# Mutating a nanobody against an FHA domain-containing protein

The target was an FHA domain-containing protein from Hyphomicrobiales.

Target sequence: MSNETKITRRGEASGSGEALDDISTQLIRDKSNQVIGKLTVVEGPGAGNSVNVYSGTNQIGRGNDMRIQVNFGDDTISRQQHAVITYDAKNLEVRIYDGGKPGGLWVNGNRITADQAVKFGDLIKLGETTLKLEQA

Starting nanobody, numbered sequentially: EVQLVESGGGQVETGGSLRLSCQASGSTSSIKSMAWFRQRPGKEREFVATITVSSGYATYGSSVKGRFTISRDNAKSTVYLQMNSLKPEDTAVYYCYAYYSGGSSWGQGTQVTVSS

A model of the two together, with the target as the first chain:
């Protein structure tokens, strides 16, 4: 078929760009410990500070053994596992899990009672501290 | 670097129990937390449970809370997933994950099949 070359090249050019992006995403998904974003304190103690969010599991709390340590003076944030944020590079999805702690957990102003997906730009409140999830 | 090998998968009937193990090797003293994820047929991989090494605190996904228990034997650098009251929807490949100083690692997975 003499016209397949032009059709292939047009489709290839568009598809190649997306395919390269998919391959790069797959390589990132296969290399755990990738920084995928950050949480910036936008309200509460420590406003303006940021902490990294990594591929895999990210325990959040005041303790120094938390992958995401938020210890800027808000004692209503639990020391251990106030929340967990996960990112699975295979899925390209960020989820947040409630640790069941008295200080509470809110996403965009809504108290969460089950795990849910979160997007870059979302606001996450732990105790009296509000964090914005930002893309790296 | 830490390498992870899962074991203990297999076939079990609905309502049954199964215990998965994940043996870590390499720089195991640097491990800070371990976790289980699973991928059900036709679904995206999902979080199951995590445990912080220093404190032993655990967090669970809502679909397994109350039925599954994650635990760790520090002396053997092994994390376990005790799965009770199993349901057909628990059928999945279960993956071990570890976060440690300087990196993180995934295991290759172990198949769990829950029959009716």
């Amino acid at each position: 078929m003499s016209n397949e070359t032009k059709i292939t090249r047009r489709g290839e050019a568009s598809g190649s760009g997306e395919a390269l992006d998919d391959i790069s995403t797959q390589l990132i998904r296969d290399k755990s410990n990738q920084v995928i974003g950050k949480l910036t304190v936008v309200e509460g103690p420590g406003a303006g500070n940021s902490v990294n969010v990594y591929s895999g599991t990210n325990q959040i709390g005041r303790g120094n053994d938390m992958r995401i340590q938020v210890n800027f003076g808000d004692d209503t944030i639990s020391r251990q596992q106030h929340a967990v944020i996960t990112y699975d590079a295979k899925n390209l999805e960020v989820r947040i899990y409630d640790g069941g702690k008295p200080g509470g957990l809110w996403v965009n102003g809504n108290r969460i009672t089950a795990d849910q997906a979160v997007k870059f730009g979302d606001l996450i409140k732990l105790g009296e501290t509000t964090l914005k999830l930002e893309q790296a | 670097e830490v390498q992870l090998v899962e074991s203990g998968g297999g076939q079990v009937e609905t309502g049954g129990s199964l215990r998965l193990s994940c043996q870590a090797s390499g720089s195991t003293s640097s491990i800070k937390s371990m976790a289980w994820f699973r991928q059900r047929p036709g679904k995206e991989r999902e979080f199951v449970a995590t445990i912080t090494v220093s404190s032993g605190y655990a967090t669970y996904g809502s679909s397994v809370k109350g039925r599954f228990t994650i635990s760790r034997d520090n002396a053997k650098s092994t994390v376990y997933l005790q799965m009770n009251s199993l349901k057909p929807e628990d059928t999945a490949v279960y993956y071990c994950y570890a976060y440690y100083s300087g990196g993180s690692s995934w295991g290759q997975g172990t198949q769990v099949t829950v029959s009716s």

All structures and binding effects here were computed, and confirming them would take experiments.

## Round 1: T52S and G103D

Introducing T52S and G103D sharply lowered the binder's predicted affinity. In CDR2, Thr52 had hydrogen-bonded to target Gln81, while Gly103 in CDR3 had grazed target Asn33. The variant had no reliable pose, so the effects of the lost methyl group and added charge remained unclear.

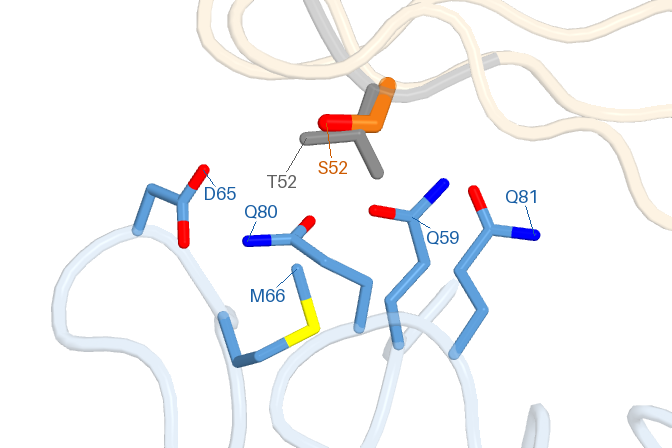
T52S, with the old side chain gray, the new one orange, and target residues including Gln59 and Gln81 blue. Only one of the repeated predictions is pictured each time, with dashes for its possible hydrogen bonds; the text follows the consensus of the predictions, so the two can differ.

## Round 2: Y99R and G103W

For this binder, Y99R and G103W greatly hindered modelled binding. Tyr99 in CDR3 had rested against target Arg67. Arginine there may have repelled that positive charge, or tryptophan may have crowded target Asn33, but no dependable structure emerged to show either.

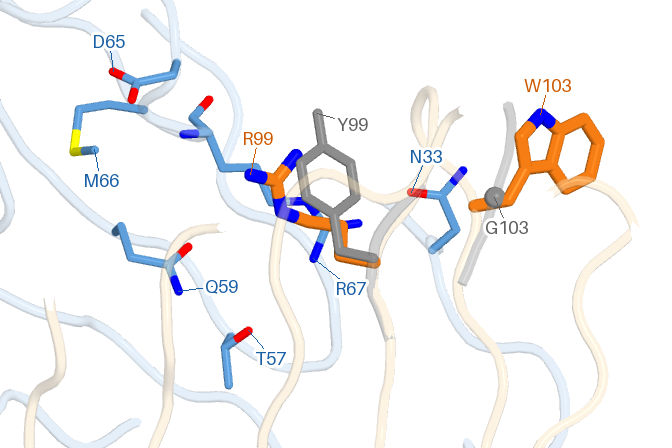
Y99R and G103W overlaid on the earlier pose, near target Asn33 and Arg67.

## Round 3: S33N and T52I

Compared with the working design, S33N and T52I produced much looser computed binding. Ser33 in CDR1 had hydrogen-bonded to target Gln59, and binder Thr52 to target Gln81. Both small hydroxyl-bearing side chains gave way to larger ones, and the binder's placement became uncertain.

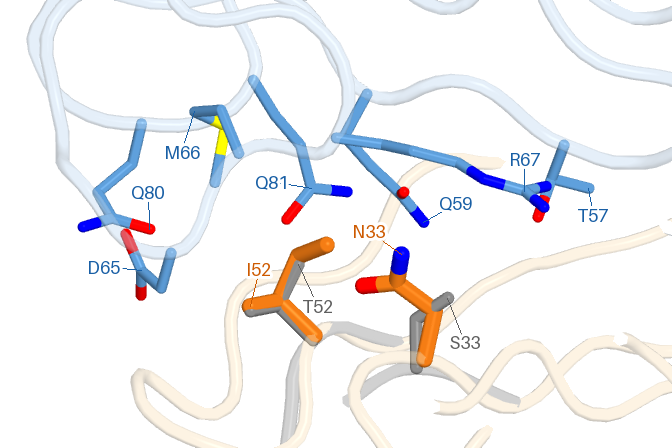
S33N and T52I overlaid on the earlier pose, near target Gln59 and Gln81.

## Round 4: Y99I and G103R

The predicted outcome of Y99I and G103R was a large loss of binding. Isoleucine removed the ring lying against target Arg67, and arginine added bulk and charge near target Asn33. With no credible pose, neither could be singled out.

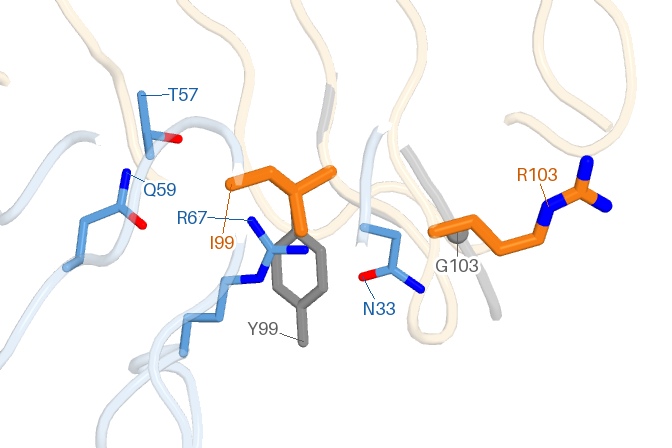
Y99I and G103R overlaid on the earlier pose, near target Asn33 and Arg67.

## Round 5: Y99A and S104T

According to the prediction, Y99A and S104T made the binder far worse at holding the target. Alanine stripped away most of the side chain touching target Arg67, while threonine added a methyl where binder Ser104 had hydrogen-bonded to target Ser32. The new contacts could not be established.

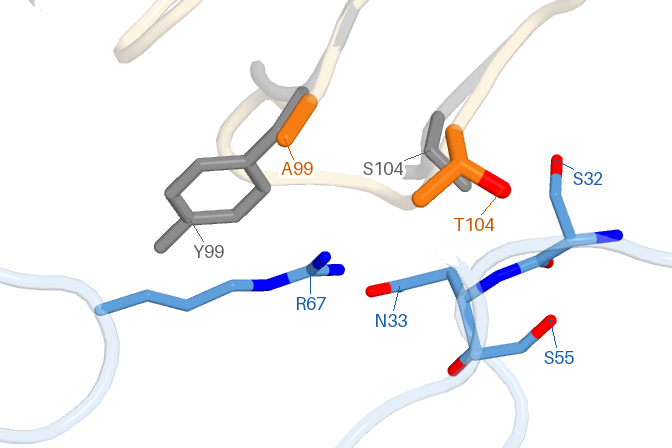
Y99A and S104T overlaid on the earlier pose, near target Ser32 and Arg67.

## Round 6: M34Y and Y99W

Introducing M34Y and Y99W raised predicted affinity, and both mutations entered the working design. Binder Trp99 kept the packing against target Arg67 and added a hydrogen bond to target Gln59, as suits a broad ring carrying an NH donor. Position 34 in CDR1 made no lasting target contact before or after, although it may have contributed indirectly.

Elsewhere, binder Gln39 gained a hydrogen bond to target Lys90, and binder Tyr57 and Thr59 gained backbone hydrogen bonds to target Gln81. Binder Thr52 lost its bond to that glutamine and lay against target Gln59.

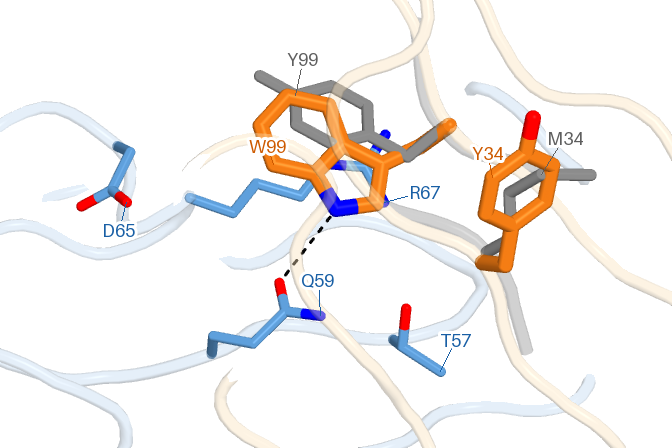
M34Y and Y99W with target Thr57, Gln59, Asp65 and Arg67.

## Round 7: T52H and Y97I

T52H and Y97I severely hindered computed binding, leaving no trustworthy pose. Binder Tyr97 in CDR3 had covered target Gly56 and Thr57 and hydrogen-bonded to the target's Arg67 and Ser55 backbone. An isoleucine side chain could supply neither bond, and histidine at 52 may have been too bulky beside target Gln59.

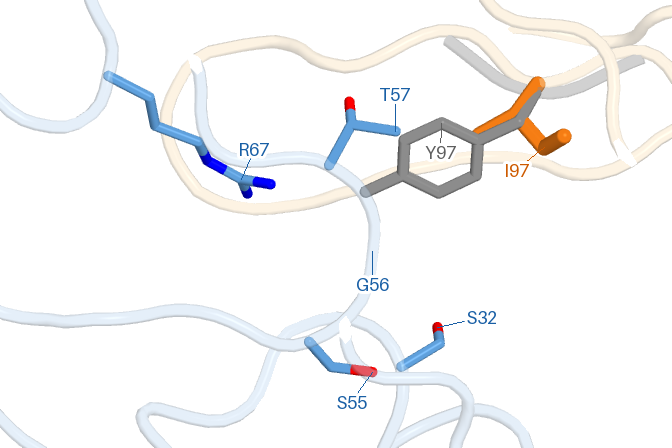
Y97I overlaid on the earlier pose, near target Ser55, Gly56, Thr57 and Arg67.

## Round 8: T52N and A58L

Relative to the working design, T52N and A58L gave much looser predicted binding. Asparagine replaced the branched threonine against target Gln59, and leucine enlarged a CDR2 residue that had only brushed target Gln81. Poor fit was plausible, but the pose was unresolved.

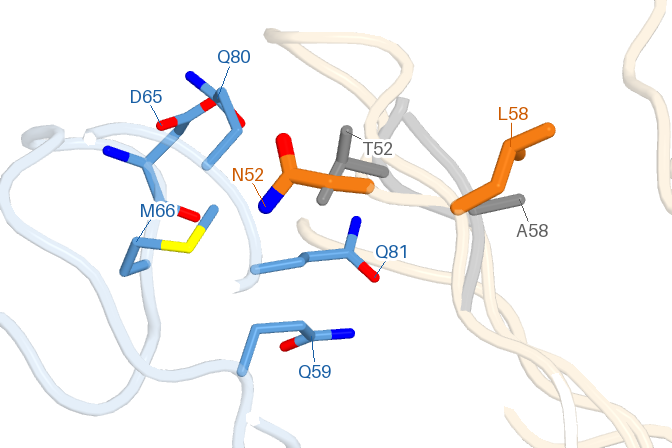
T52N and A58L overlaid on the earlier pose, near target Gln59 and Gln81.

## Round 9: S33G and W99F

The modelled result of S33G and W99F was a large loss of binding, with no settled pose. Binder Ser33 and Trp99 had both hydrogen-bonded to target Gln59. Neither replacement had a polar side chain, so losing both bonds together may have been costly.

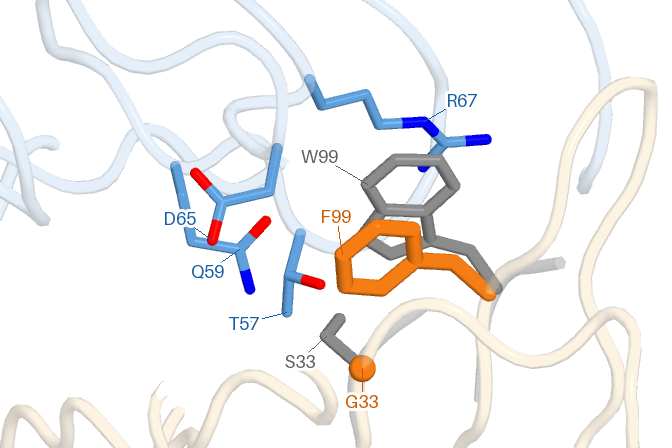
S33G and W99F overlaid on the earlier pose, near target Gln59 and Arg67.

## Round 10: Y57F and W99E

Y57F and W99E were predicted to make the binder better at holding the target, and both were carried forward. Binder Glu99 gave up the hydrogen bond to target Gln59 but still lay against target Arg67, now forming a salt bridge with it. In CDR2, Phe57 kept the packing on target Gln80 and the backbone bond to target Gln81, neither of which required tyrosine's hydroxyl. Framework Arg45 lost its packing against target Lys90.

Charge pairing was a plausible source of the gain, although neither mutation was tested alone.

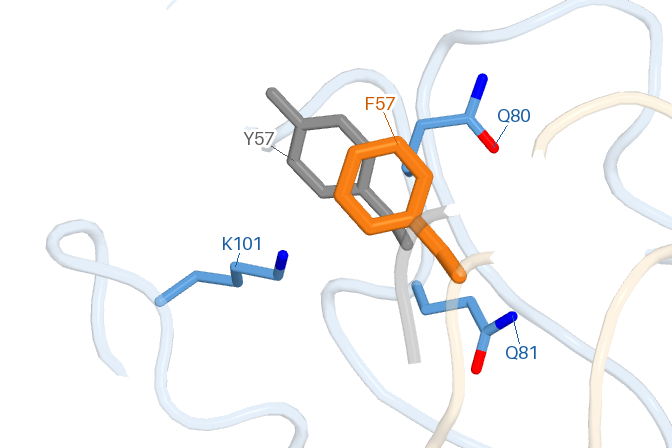
Y57F with target Gln80, Gln81 and Lys101.

## Round 11: S33E and T52L

Introducing S33E and T52L steeply lowered expected affinity. Binder Ser33 and Thr52 had both met target Gln59, through a hydrogen bond and packing respectively. Longer side chains may have crowded that glutamine, though the complex could not be modelled reliably.

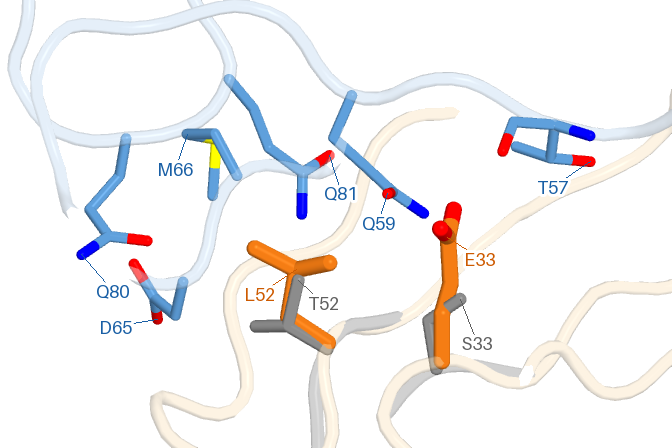
S33E and T52L overlaid on the earlier pose, near target Gln59.

## Round 12: T50S and F57L

T50S and F57L strongly hindered predicted binding. Thr50 in CDR2 had hydrogen-bonded to target Gln59 and nestled against target Thr57 and Val84. Serine kept the hydroxyl but lacked the methyl, while leucine removed the flat ring against target Gln80. Poorer packing was one possible cause, but no convincing pose emerged.

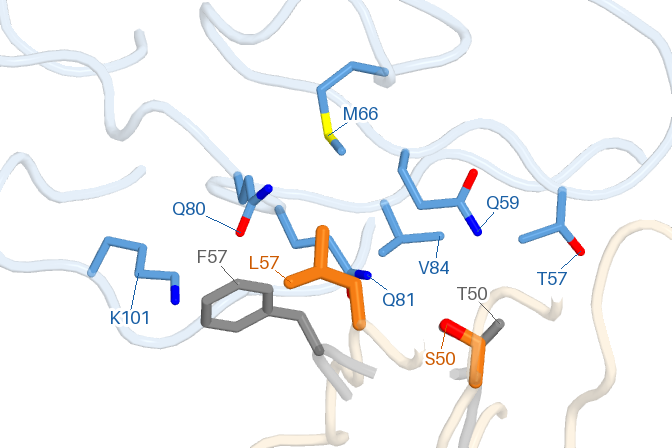
T50S and F57L with target Thr57, Gln59, Gln80 and Val84.

## Round 13: S54D and T59H

Against the working design, S54D and T59H produced far looser computed binding and an uncertain placement. In CDR2, Ser54 had hydrogen-bonded to target Asp65, which might repel another aspartate. Binder Thr59 had touched target Val84 and bonded to target Gln81 through both backbone and side chain, an arrangement histidine may not have fitted.

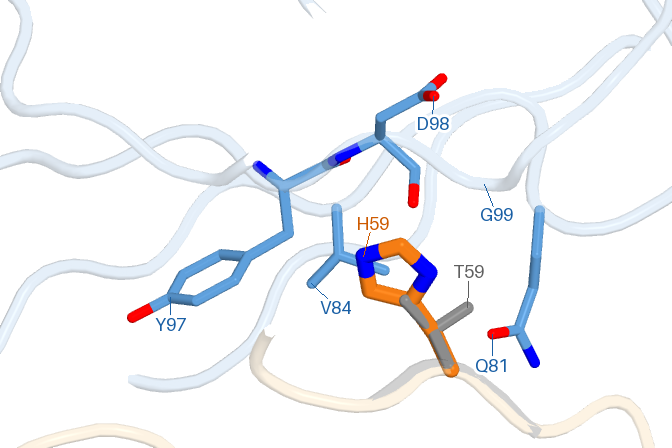
T59H overlaid on the earlier pose, near target Gln81 and Val84.

## Round 14: T50Y and F57E

The predicted outcome of T50Y and F57E was a severe loss of binding. Tyrosine may have overfilled the space beside target Thr57 and Val84, while glutamate put a charge where a ring had met target Gln80. No reliable structure was available to test either idea.

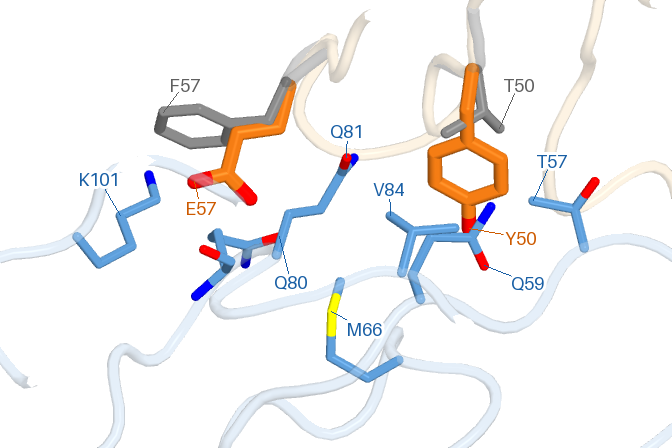
T50Y and F57E overlaid on the earlier pose, near target Thr57, Gln80 and Val84.

## Round 15: S33D and A58T

In the prediction, S33D and A58T made the binder much worse at holding the target, and it adopted a different pose. Binder Asp33 exchanged serine's bond to target Gln59 for hydrogen bonds to the target's Asn33 and Thr57 backbone, packing against its Gly56, and a salt bridge with its Arg67. Binder Thr58 lost alanine's faint contact with target Gln81. The new contacts looked favorable and did not themselves explain the loss.

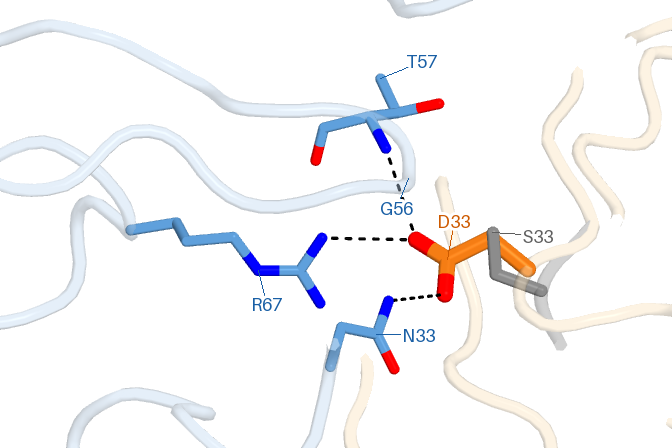
S33D with target Asn33, Gly56, Thr57 and Arg67, the old binder overlaid on the new pose.

## Round 16: F57H and S104T

Introducing F57H and S104T kept predicted affinity about the same, and neither was adopted. Binder His57 preserved phenylalanine's contacts and also leaned on target Gln81, suggesting that another flat ring could serve. Binder position 104 touched the target only lightly before and after.

The pose shifted, adding hydrogen bonds from binder Thr52 to target Gln81 and from binder Tyr97 to the target's Thr57 backbone. In exchange, binder Gln39 lost its bond to target Lys90, and Thr52 its packing against target Gln59.

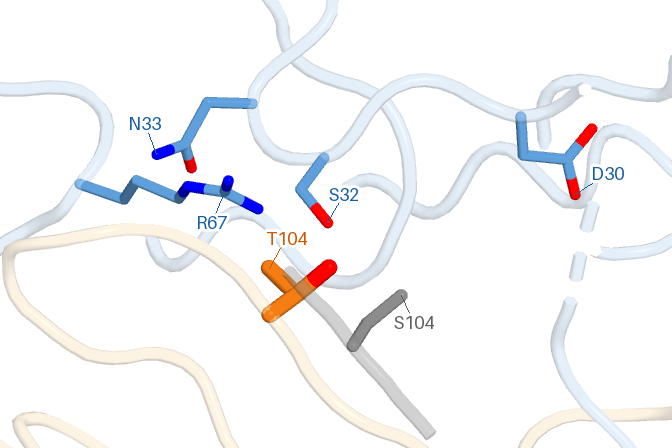
S104T with target Asp30, Ser32, Asn33 and Arg67.

## Round 17: F57L and Y97H

F57L and Y97H greatly hindered modelled binding. In a shifted pose, binder His97 retained only the packing against target Gly56, losing both of tyrosine's hydrogen bonds. Binder Leu57 still touched target Gln80, but it and binder Thr59 lost their backbone bonds to target Gln81, and binder Thr52 left target Gln59. New packing between binder Glu99 and target Thr57 apparently could not compensate.

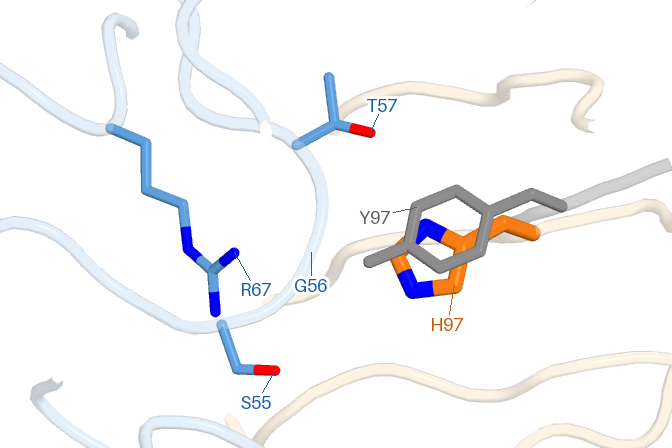
Y97H with target Ser55, Gly56, Thr57 and Arg67.

## The design with M34Y, Y57F and Y99E

The best design overall came from round 10 and was predicted to bind far better than the starting nanobody.

Final sequence: EVQLVESGGGQVETGGSLRLSCQASGSTSSIKSYAWFRQRPGKEREFVATITVSSGFATYGSSVKGRFTISRDNAKSTVYLQMNSLKPEDTAVYYCYAEYSGGSSWGQGTQVTVSS

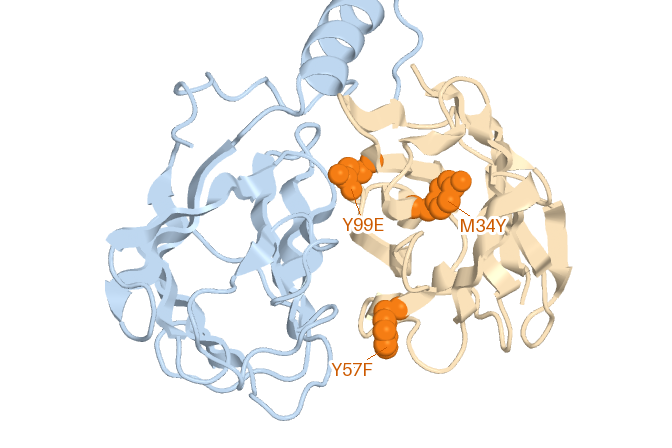
The final complex, with the target pale blue, the binder pale orange, and the M34Y, Y57F and Y99E side chains as orange spheres.

In CDR3, the predictions favored glutamate at 99 to pair with target Arg67, and tyrosine at 97 to combine packing with hydrogen bonds. Around target Gln59, they favored the binder's small, hydroxyl-bearing Ser33, Thr50 and Thr52. Target Gln80 and Gln81 were served by binder Ser55, Thr59 and an aromatic ring at 57, and target Asp65 by binder Ser54.

The unmutated framework supplied further contacts: Arg45 formed a salt bridge with target Asp88, Phe47 lay against target Thr86 and Tyr97, and Gln39 and Ser62 hydrogen-bonded to target Lys90 and Asp115 respectively.

Because mutations came in pairs, each positional preference remained an inference. Within that limit, the predictions argued against replacing binder Ser33, Thr50, Thr52, Thr59 or Tyr97, removing the ring at 57, enlarging Ala58 or Gly103, and placing like charges beside target Arg67 or Asp65.